Design review of a minibinder against a Pleosporales Apple domain-containing protein

An arginine stood out at this site on the Apple domain-containing protein from Pleosporales, a positive charge among tyrosines, prolines and aliphatic side chains. All structures and changes in binding described here were computed, and none was measured.

Target sequence: MIASTFLLTAFAAFATAIPTSNVLSPRAGGPAAKPIPTTCTVSSPAYPTDTADATYQPADSTKDALVYYAYYSLDTDKTQLQKQCLEQCYGLGVTPPCVAAYWADNLVVPAGYYGGAGGNLATGCLMYNRTLETTDFVKATDGHATDAYVGDIKCPS

Starting binder, 63 residues: SFYERFKNVKTEEEFEAGLKEIQEFLASGKEVTKEDLLDMEWFHDAWNFFKMNGTVSEAFFEQ

Backbone model:
Amino acid sequence: MIASTFLLTAFAAFATAIPTSNVLSPRAGGPAAKPIPTTCTVSSPAYPTDTADATYQPADSTKDALVYYAYYSLDTDKTQLQKQCLEQCYGLGVTPPCVAAYWADNLVVPAGYYGGAGGNLATGCLMYNRTLETTDFVKATDGHATDAYVGDIKCPS
Amino acid sequence: SFYERFKNVKTEEEFEAGLKEIQEFLASGKEVTKEDLLDMEWFHDAWNFFKMNGTVSEAFFEQ
């Protein structure tokens, strides 16, 4: 098993070669990040806040609006990753369009992402074809979903 | 490269064939280059999008 994992040195990639999160390249994974025009408005909608220092992540019920996602396993500038998350949402050519992105650190990578077992923590970007409301979030496990950011993208028609 | 061979993939059958080619390459014991890793990650990403949405997005192919 470890030898097979080593032959799948794609997993060595999570140290050096998951560049799709941090490299804007035609062959890097993830959708093309495209600059959001200044005619669009990016706003931060309501994210649950309470007095218990809890963090929140989108509930399973939001999966019907989830159009794509990316997980960024390299330690990189979080502000740059938030910008990339929004630009990947904007650049995604789907109908209905991606109009909201949720970004957080310490999200659990799902099984099957890049063929991996998942379960490790990474910075993640979830891309939605509708905006999210406060009721769309659930409390995360302690230490998960930290530094969360939600951005809604509204562009003139 | 895997990119050149797979850049026109559009159907589930074509995606599955491409994934099989990648699996056979990895099992062959041949050296895996950084370019190979990038292409494999890209293709897996395009396939994941296809499985989620039932269609191909140009955002994965126009970069």

The binder engaged mainly through its third helix and the following loop. Its Asp39 formed a salt bridge with that arginine, Arg27, against which Tyr3 and Trp42 packed. Binder Glu41, His44 and Asp45 met target Tyr114, while Asn48, Phe49, Met52 and Phe60 gathered around target Tyr68. Each design below was compared with its parent, the best design up to that point. Mutations always refer to the binder.

Met52Ile, in helix 3, was likely detrimental to binding. Methionine had lain across the target's Leu66, Tyr68 and Tyr69, and the variant could not be placed reliably. Isoleucine is also hydrophobic, but being shorter and branched near the backbone, it may have fitted that surface less well.

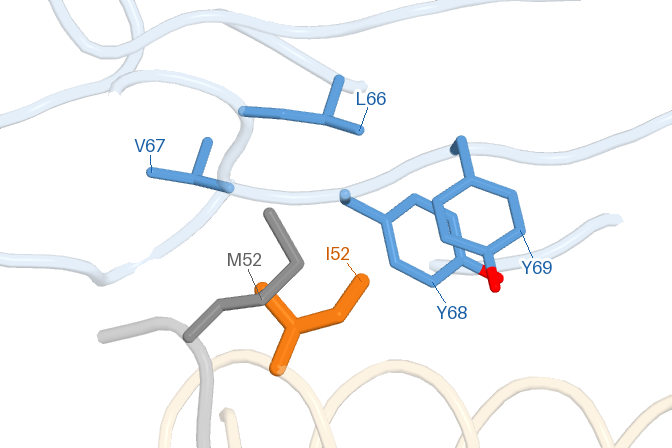
Met52Ile beside target Leu66, Val67, Tyr68 and Tyr69, with the old side chain gray, the new one orange and the target blue. Each close-up shows one of several predicted models, with close polar atoms joined by dashes; the description keeps to bonds found in a majority of the models.

Asp39Trp with Ser57Tyr had a predicted loss of binding as its consequence. Asp39 had paired with target Arg27, loop residue Ser57 had grazed target Leu92 and Gly93, and no dependable complex emerged. Either the missing charge or the added bulk could have been responsible.

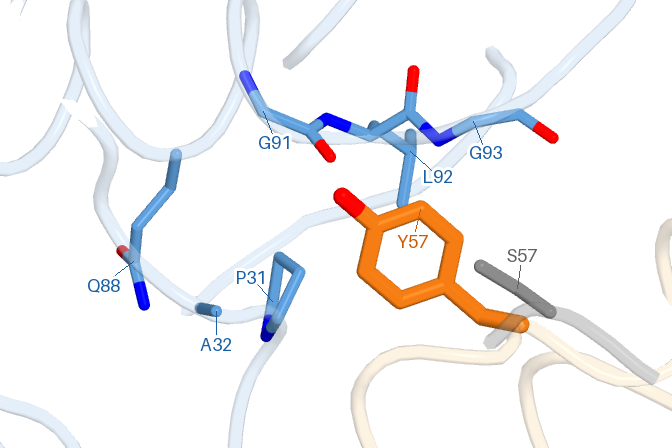
Ser57Tyr, laid onto the parent's pose, near target Pro31, Leu92 and Gly93.

The Leu37Lys and Phe61Tyr variant was assessed next, and its predicted binding was far stronger than the parent's. Position 37, in helix 3, had no steady contact before or after, while loop residue 61 went from none to brushing target Pro26. The binder shifted, and its Glu62 gained packing and a salt bridge with target Arg27. That indirect gain may explain the result, though neither mutation could be credited alone. Both were carried forward.

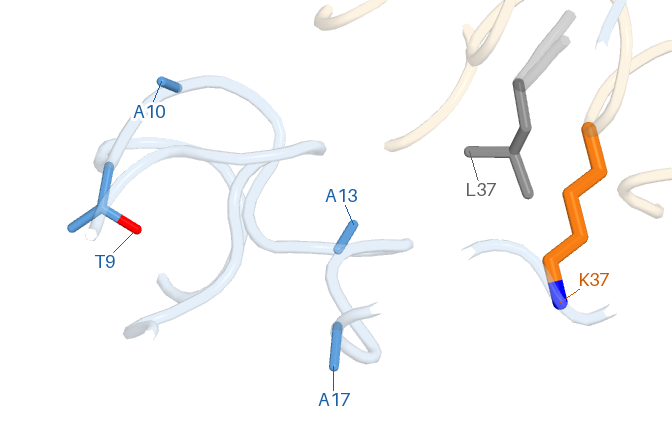
Leu37Lys with target Thr9, Ala10, Ala13 and Ala17.

Incorporating Glu35Pro and Phe60Ile was expected to reduce affinity sharply. Glu35 had formed a salt bridge with target Arg27, and Phe60 had covered target Gly30, Pro31, Tyr68 and Leu92. No convincing arrangement remained. Proline removes the charge and can disrupt a helix, while isoleucine lacks the broad ring, so either was a plausible cause.

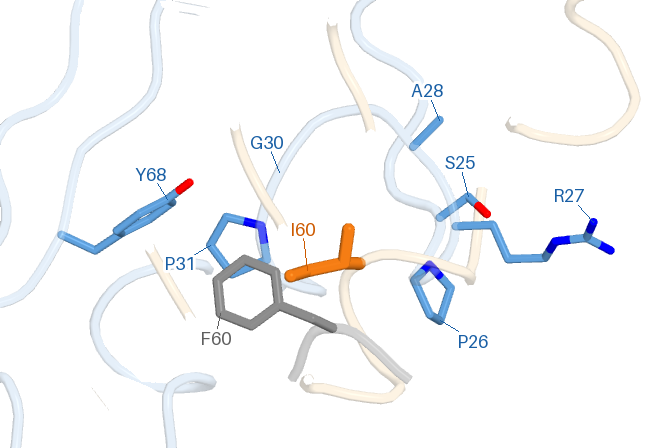
Phe60Ile, laid onto the parent's pose, near target Gly30, Pro31 and Tyr68.

With Asn53Leu and Ala59Val, modelled binding came out weaker. Asn53 had hydrogen-bonded to the backbone of target Val67, which a leucine side chain cannot do. Ala59 had nestled against target Pro31 and Leu92, with a backbone bond to Ala32. The binder settled elsewhere, with Leu53 on target Gln80, Leu81 and Gln84 and Val59 bonded through its backbone to Lys83.

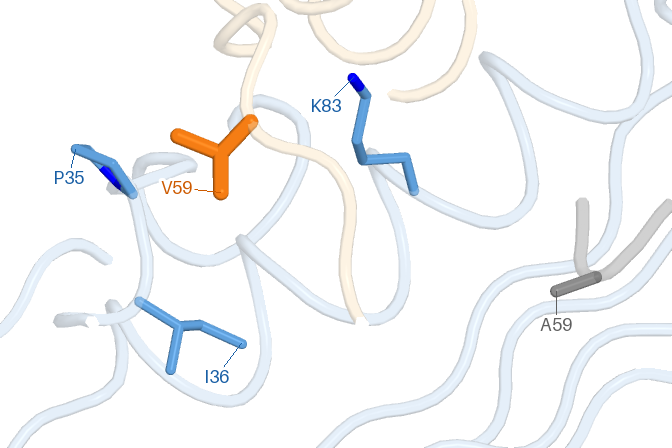
Ala59Val, with the old binder laid onto the new pose, near target Pro35, Ile36 and Lys83.

Met40Trp with His44Asp, both in helix 3, was likely very harmful to binding. Met40 had rested on target Phe14 and His44 on Tyr114, and the variant's placement was uncertain. A short carboxylate is a poor partner for an aromatic face, although the bulky tryptophan may also have contributed.

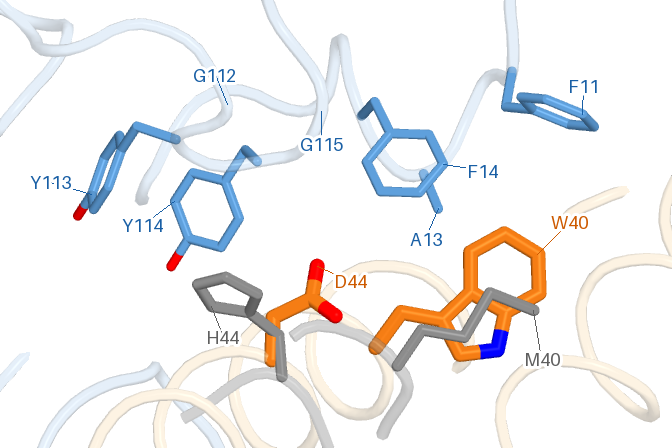
His44Asp and Met40Trp near target Phe14 and Tyr114.

For Asp39Ser, the predicted consequence was a large loss. Serine made no steady contact where aspartate had paired with target Arg27. The binder moved, and its Tyr3, Glu35 and Trp42 lost that arginine too. This single mutation suggested that Asp39 held the whole cluster together.

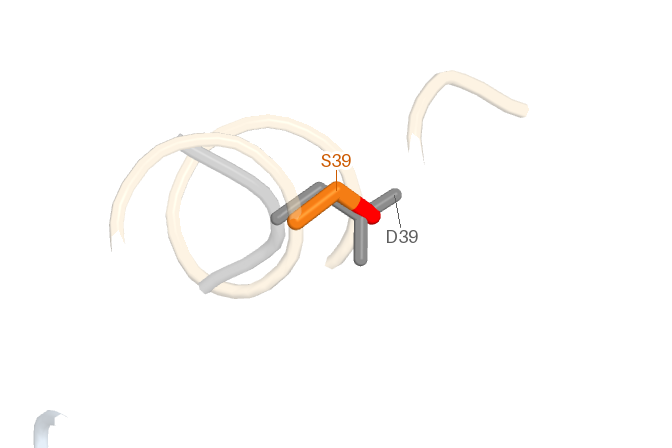
Asp39Ser, with the old binder laid onto the new pose and no target residue close enough to draw.

The His44Phe variant had predicted binding on par with the parent's and was not kept. Phenylalanine lay against target Tyr114 as histidine had, though binder Phe60 lost touch with target Leu92. A flat ring apparently sufficed, without histidine's nitrogens.

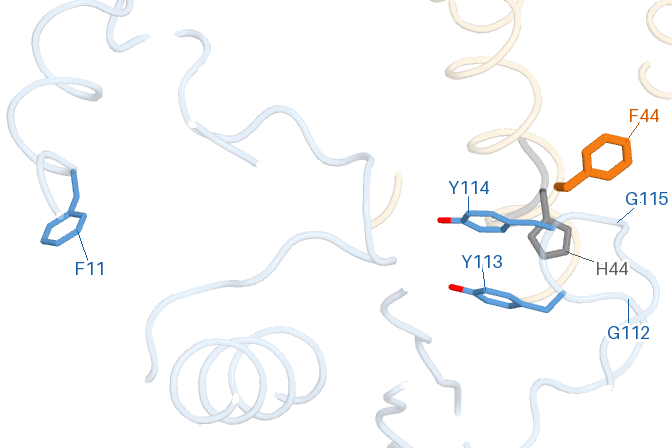
His44Phe beside target Tyr113, Tyr114 and Gly115.

Incorporating Ala27Trp and Asn53Trp was expected to lower affinity greatly. The binder's Ala27, in helix 2, had no steady target contact, whereas Asn53 had touched target Val67 and bonded to its backbone. No reliable complex resulted. Tryptophan may have been unable to reproduce that bond, or may have disturbed the fold at position 27.

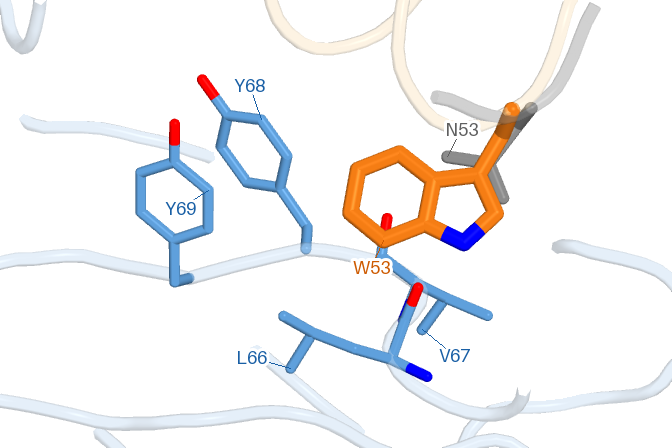
Asn53Trp, laid onto the parent's pose, beside target Leu66, Val67, Tyr68 and Tyr69.

With Tyr61Val, computed binding came out far weaker. Tyrosine had only skimmed target Pro26, and valine made no steady contact. The binder shifted, however, losing the salt bridge from Glu35 to target Arg27 and the packing of Phe60 on target Leu92. Tyr61 therefore seemed to help position other residues.

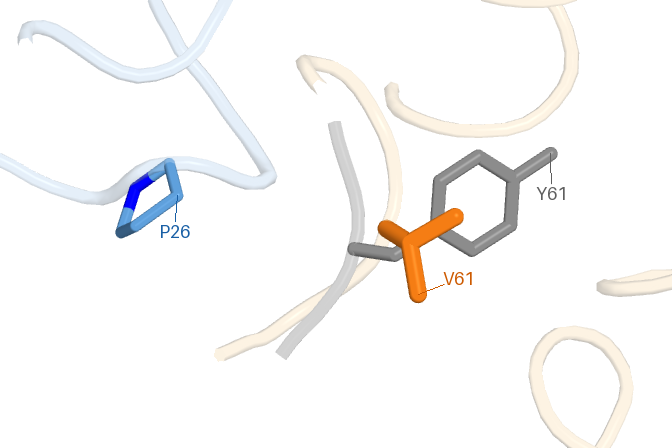
Tyr61Val near target Pro26.

Leu26Ile with Leu38Thr was likely unfavorable for binding. Binder position 26, in helix 2, lost its faint contact with target Phe14, and position 38, in helix 3, moved from target Ala28 to Pro26. Binder Glu35 lost its salt bridge to target Arg27, and Asp45 its hydrogen bond to Tyr114. The smaller, polar threonine may have reseated the helix, but it was not tested alone.

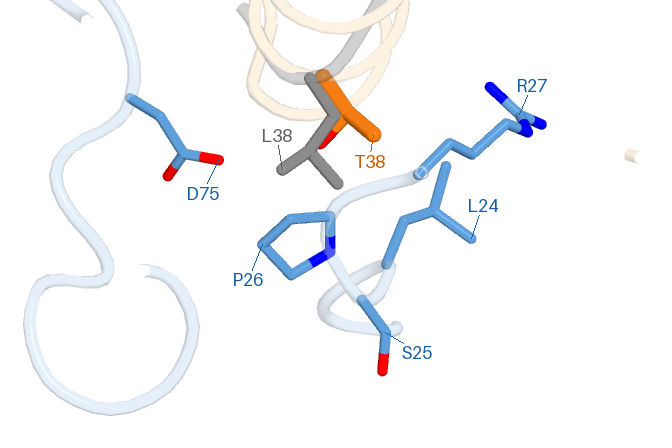
Leu38Thr, with the old binder laid onto the new pose, near target Pro26 and Arg27.

His44Gln with Glu62Leu led to a large predicted loss. The pair removed the ring on target Tyr114 and an acid on target Arg27, leaving no trustworthy placement. Glutamine is not aromatic and leucine cannot form a salt bridge, so both were suspect.

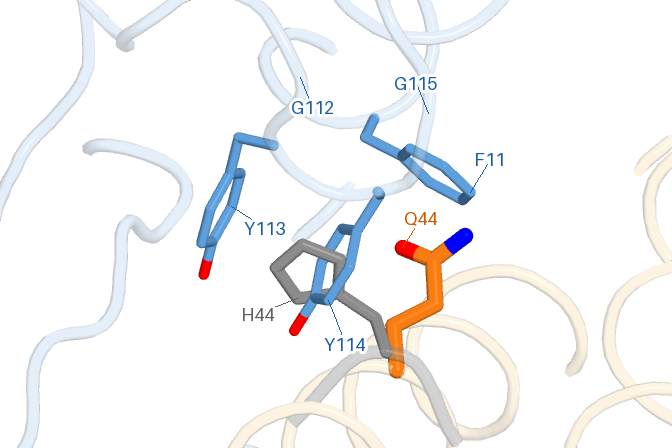
His44Gln beside target Tyr113, Tyr114 and Gly115.

The Met40Ile variant had stronger predicted binding than the parent and was carried forward. Isoleucine gave up methionine's contact with target Phe14, and binder Asp45 lost its hydrogen bond to target Tyr114. These contacts did not explain the gain.

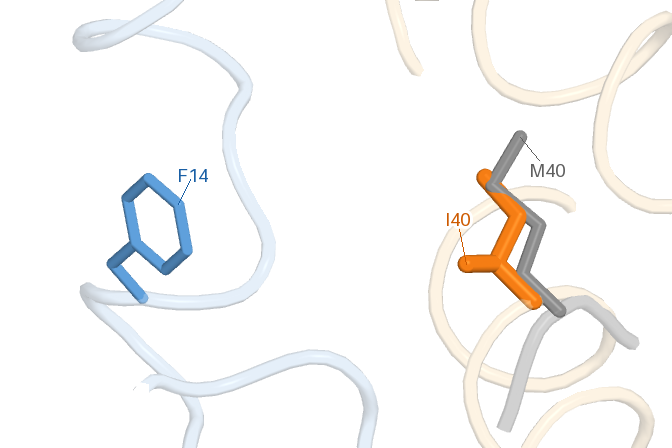
Met40Ile near target Phe14.

Incorporating Ser57Val and Glu62Tyr was expected to cut affinity severely. In this parent, Ser57 hydrogen-bonded to the backbone of target Leu92, while Glu62 lay against target Pro26 and paired with Arg27. The variant had no dependable position, perhaps because valine lacks the hydroxyl and tyrosine the charge.

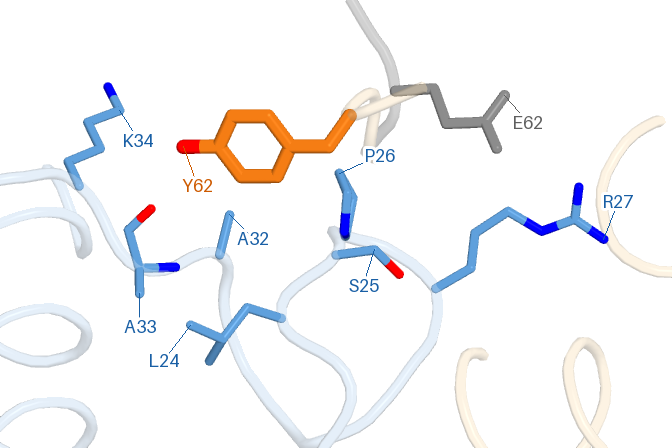
Glu62Tyr, laid onto the parent's pose, near target Pro26 and Arg27.

With Asp45Thr and Met52Phe, modelled binding came out much weaker. Asp45 had hydrogen-bonded to target Tyr68 and touched Tyr114, and Met52 had spanned target Leu66, Tyr68 and Tyr69. The complex could not be modelled reliably. Phenylalanine, like isoleucine earlier, may have lacked methionine's flexibility, but losing the carboxylate could also account for the result.

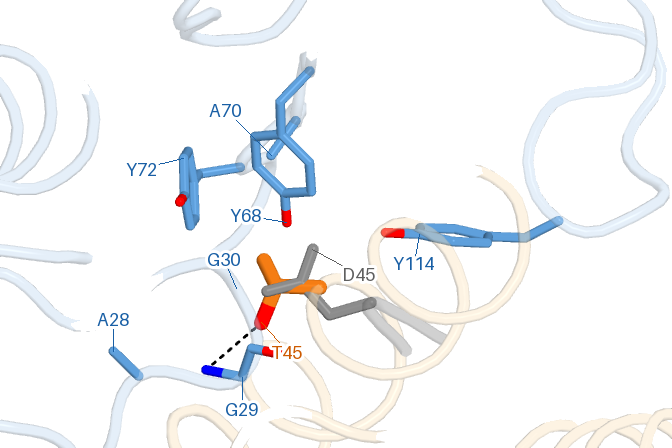
Asp45Thr near target Gly30, Tyr68 and Tyr114.

Asp39Lys with Ser57Tyr was likely highly detrimental to binding. Lysine put a positive charge where aspartate had paired with target Arg27, and tyrosine replaced the small serine bonded to the backbone of target Leu92. No credible placement was found. Repulsion was plausible, though even uncharged serine at position 39 had been costly.

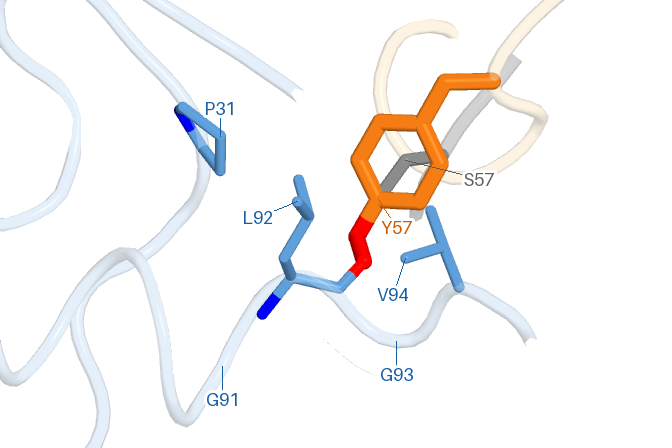
Ser57Tyr near target Gly91, Leu92, Gly93 and Val94.

For Val32Arg with Asn53Phe, the predicted consequence was a steep loss. Binder Val32, in a loop, had no steady target contact, while Asn53 had bonded to the backbone of target Val67. The variant's position was unresolved. Phenylalanine, like leucine and tryptophan, lacks asparagine's amide, though each had come with a second mutation.

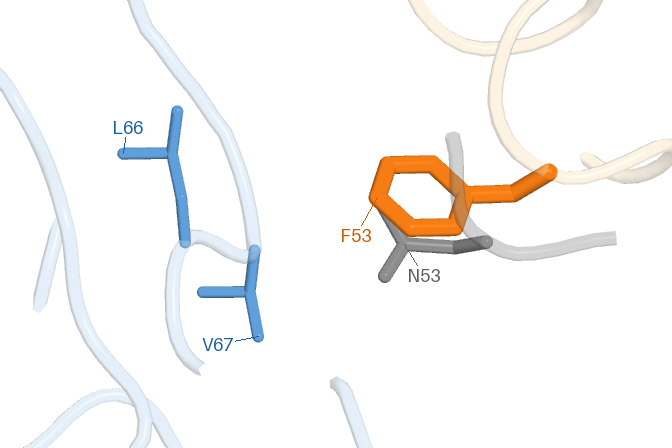
Asn53Phe beside target Leu66 and Val67.

The Gln23Lys and Asn48Leu variant had stronger predicted binding and became the parent. Position 23, in helix 2, had no steady contact either way. Asn48 had touched target Tyr68 and bonded to the backbone of Gly112, whereas leucine lay against both Tyr68 and Tyr69. As the binder shifted, its His44 traded target Gly115 for Tyr113 and a bond to the Tyr114 backbone. Binder Asp45 regained its hydrogen bond to target Tyr114 but lost packing and a backbone bond with Tyr68. Leucine plausibly suited the aromatic surface, although its effect was not separated from that of Lys23.

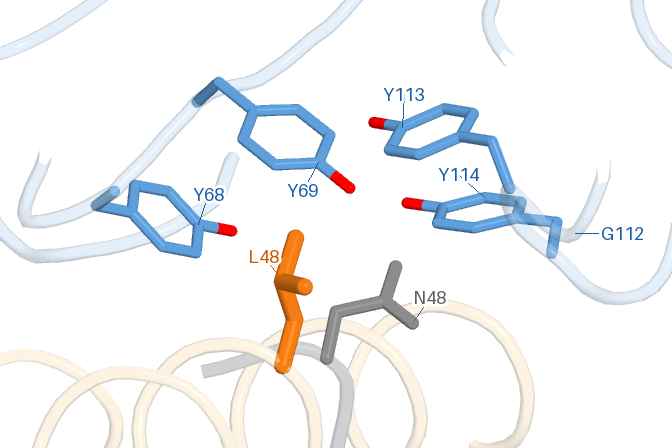
Asn48Leu near target Tyr68, Tyr69, Gly112 and Tyr114.

That design was the best overall, combining Gln23Lys, Leu37Lys, Met40Ile, Asn48Leu and Phe61Tyr. Its predicted binding was far stronger than the starting binder's, and its interface was modelled with confidence.

Final binder: SFYERFKNVKTEEEFEAGLKEIKEFLASGKEVTKEDKLDIEWFHDAWLFFKMNGTVSEAFYEQ

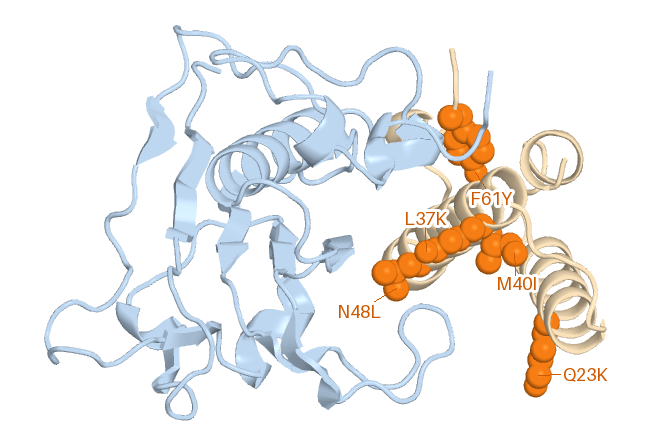
The final complex, target pale blue and binder pale orange, with side chains that differ from the start as orange spheres.

The predictions favored acids around target Arg27, most clearly binder Asp39, supported by Glu35 and Glu62, with Tyr3 and Trp42 packed alongside. Against the target's Leu66, Tyr68, Tyr69, Leu92 and Val94 they favored a hydrophobic face of Leu48, Phe49, Met52 and Phe60. Target Tyr114 suited a ring at binder position 44, histidine or phenylalanine, next to Asp45. Binder Asn53, Ser57 and Ala59 supplied hydrogen bonds to the target's backbone, and Tyr61 was preferred to valine despite little direct contact.

The clearest changes to avoid, on these predictions, were removing the charge at position 39, putting isoleucine at 52 and shrinking Tyr61. Designs with larger, more hydrophobic residues at 53, 57 or 59, or without the acid at 35, 45 or 62, also fared worse, but that evidence came only from paired mutations.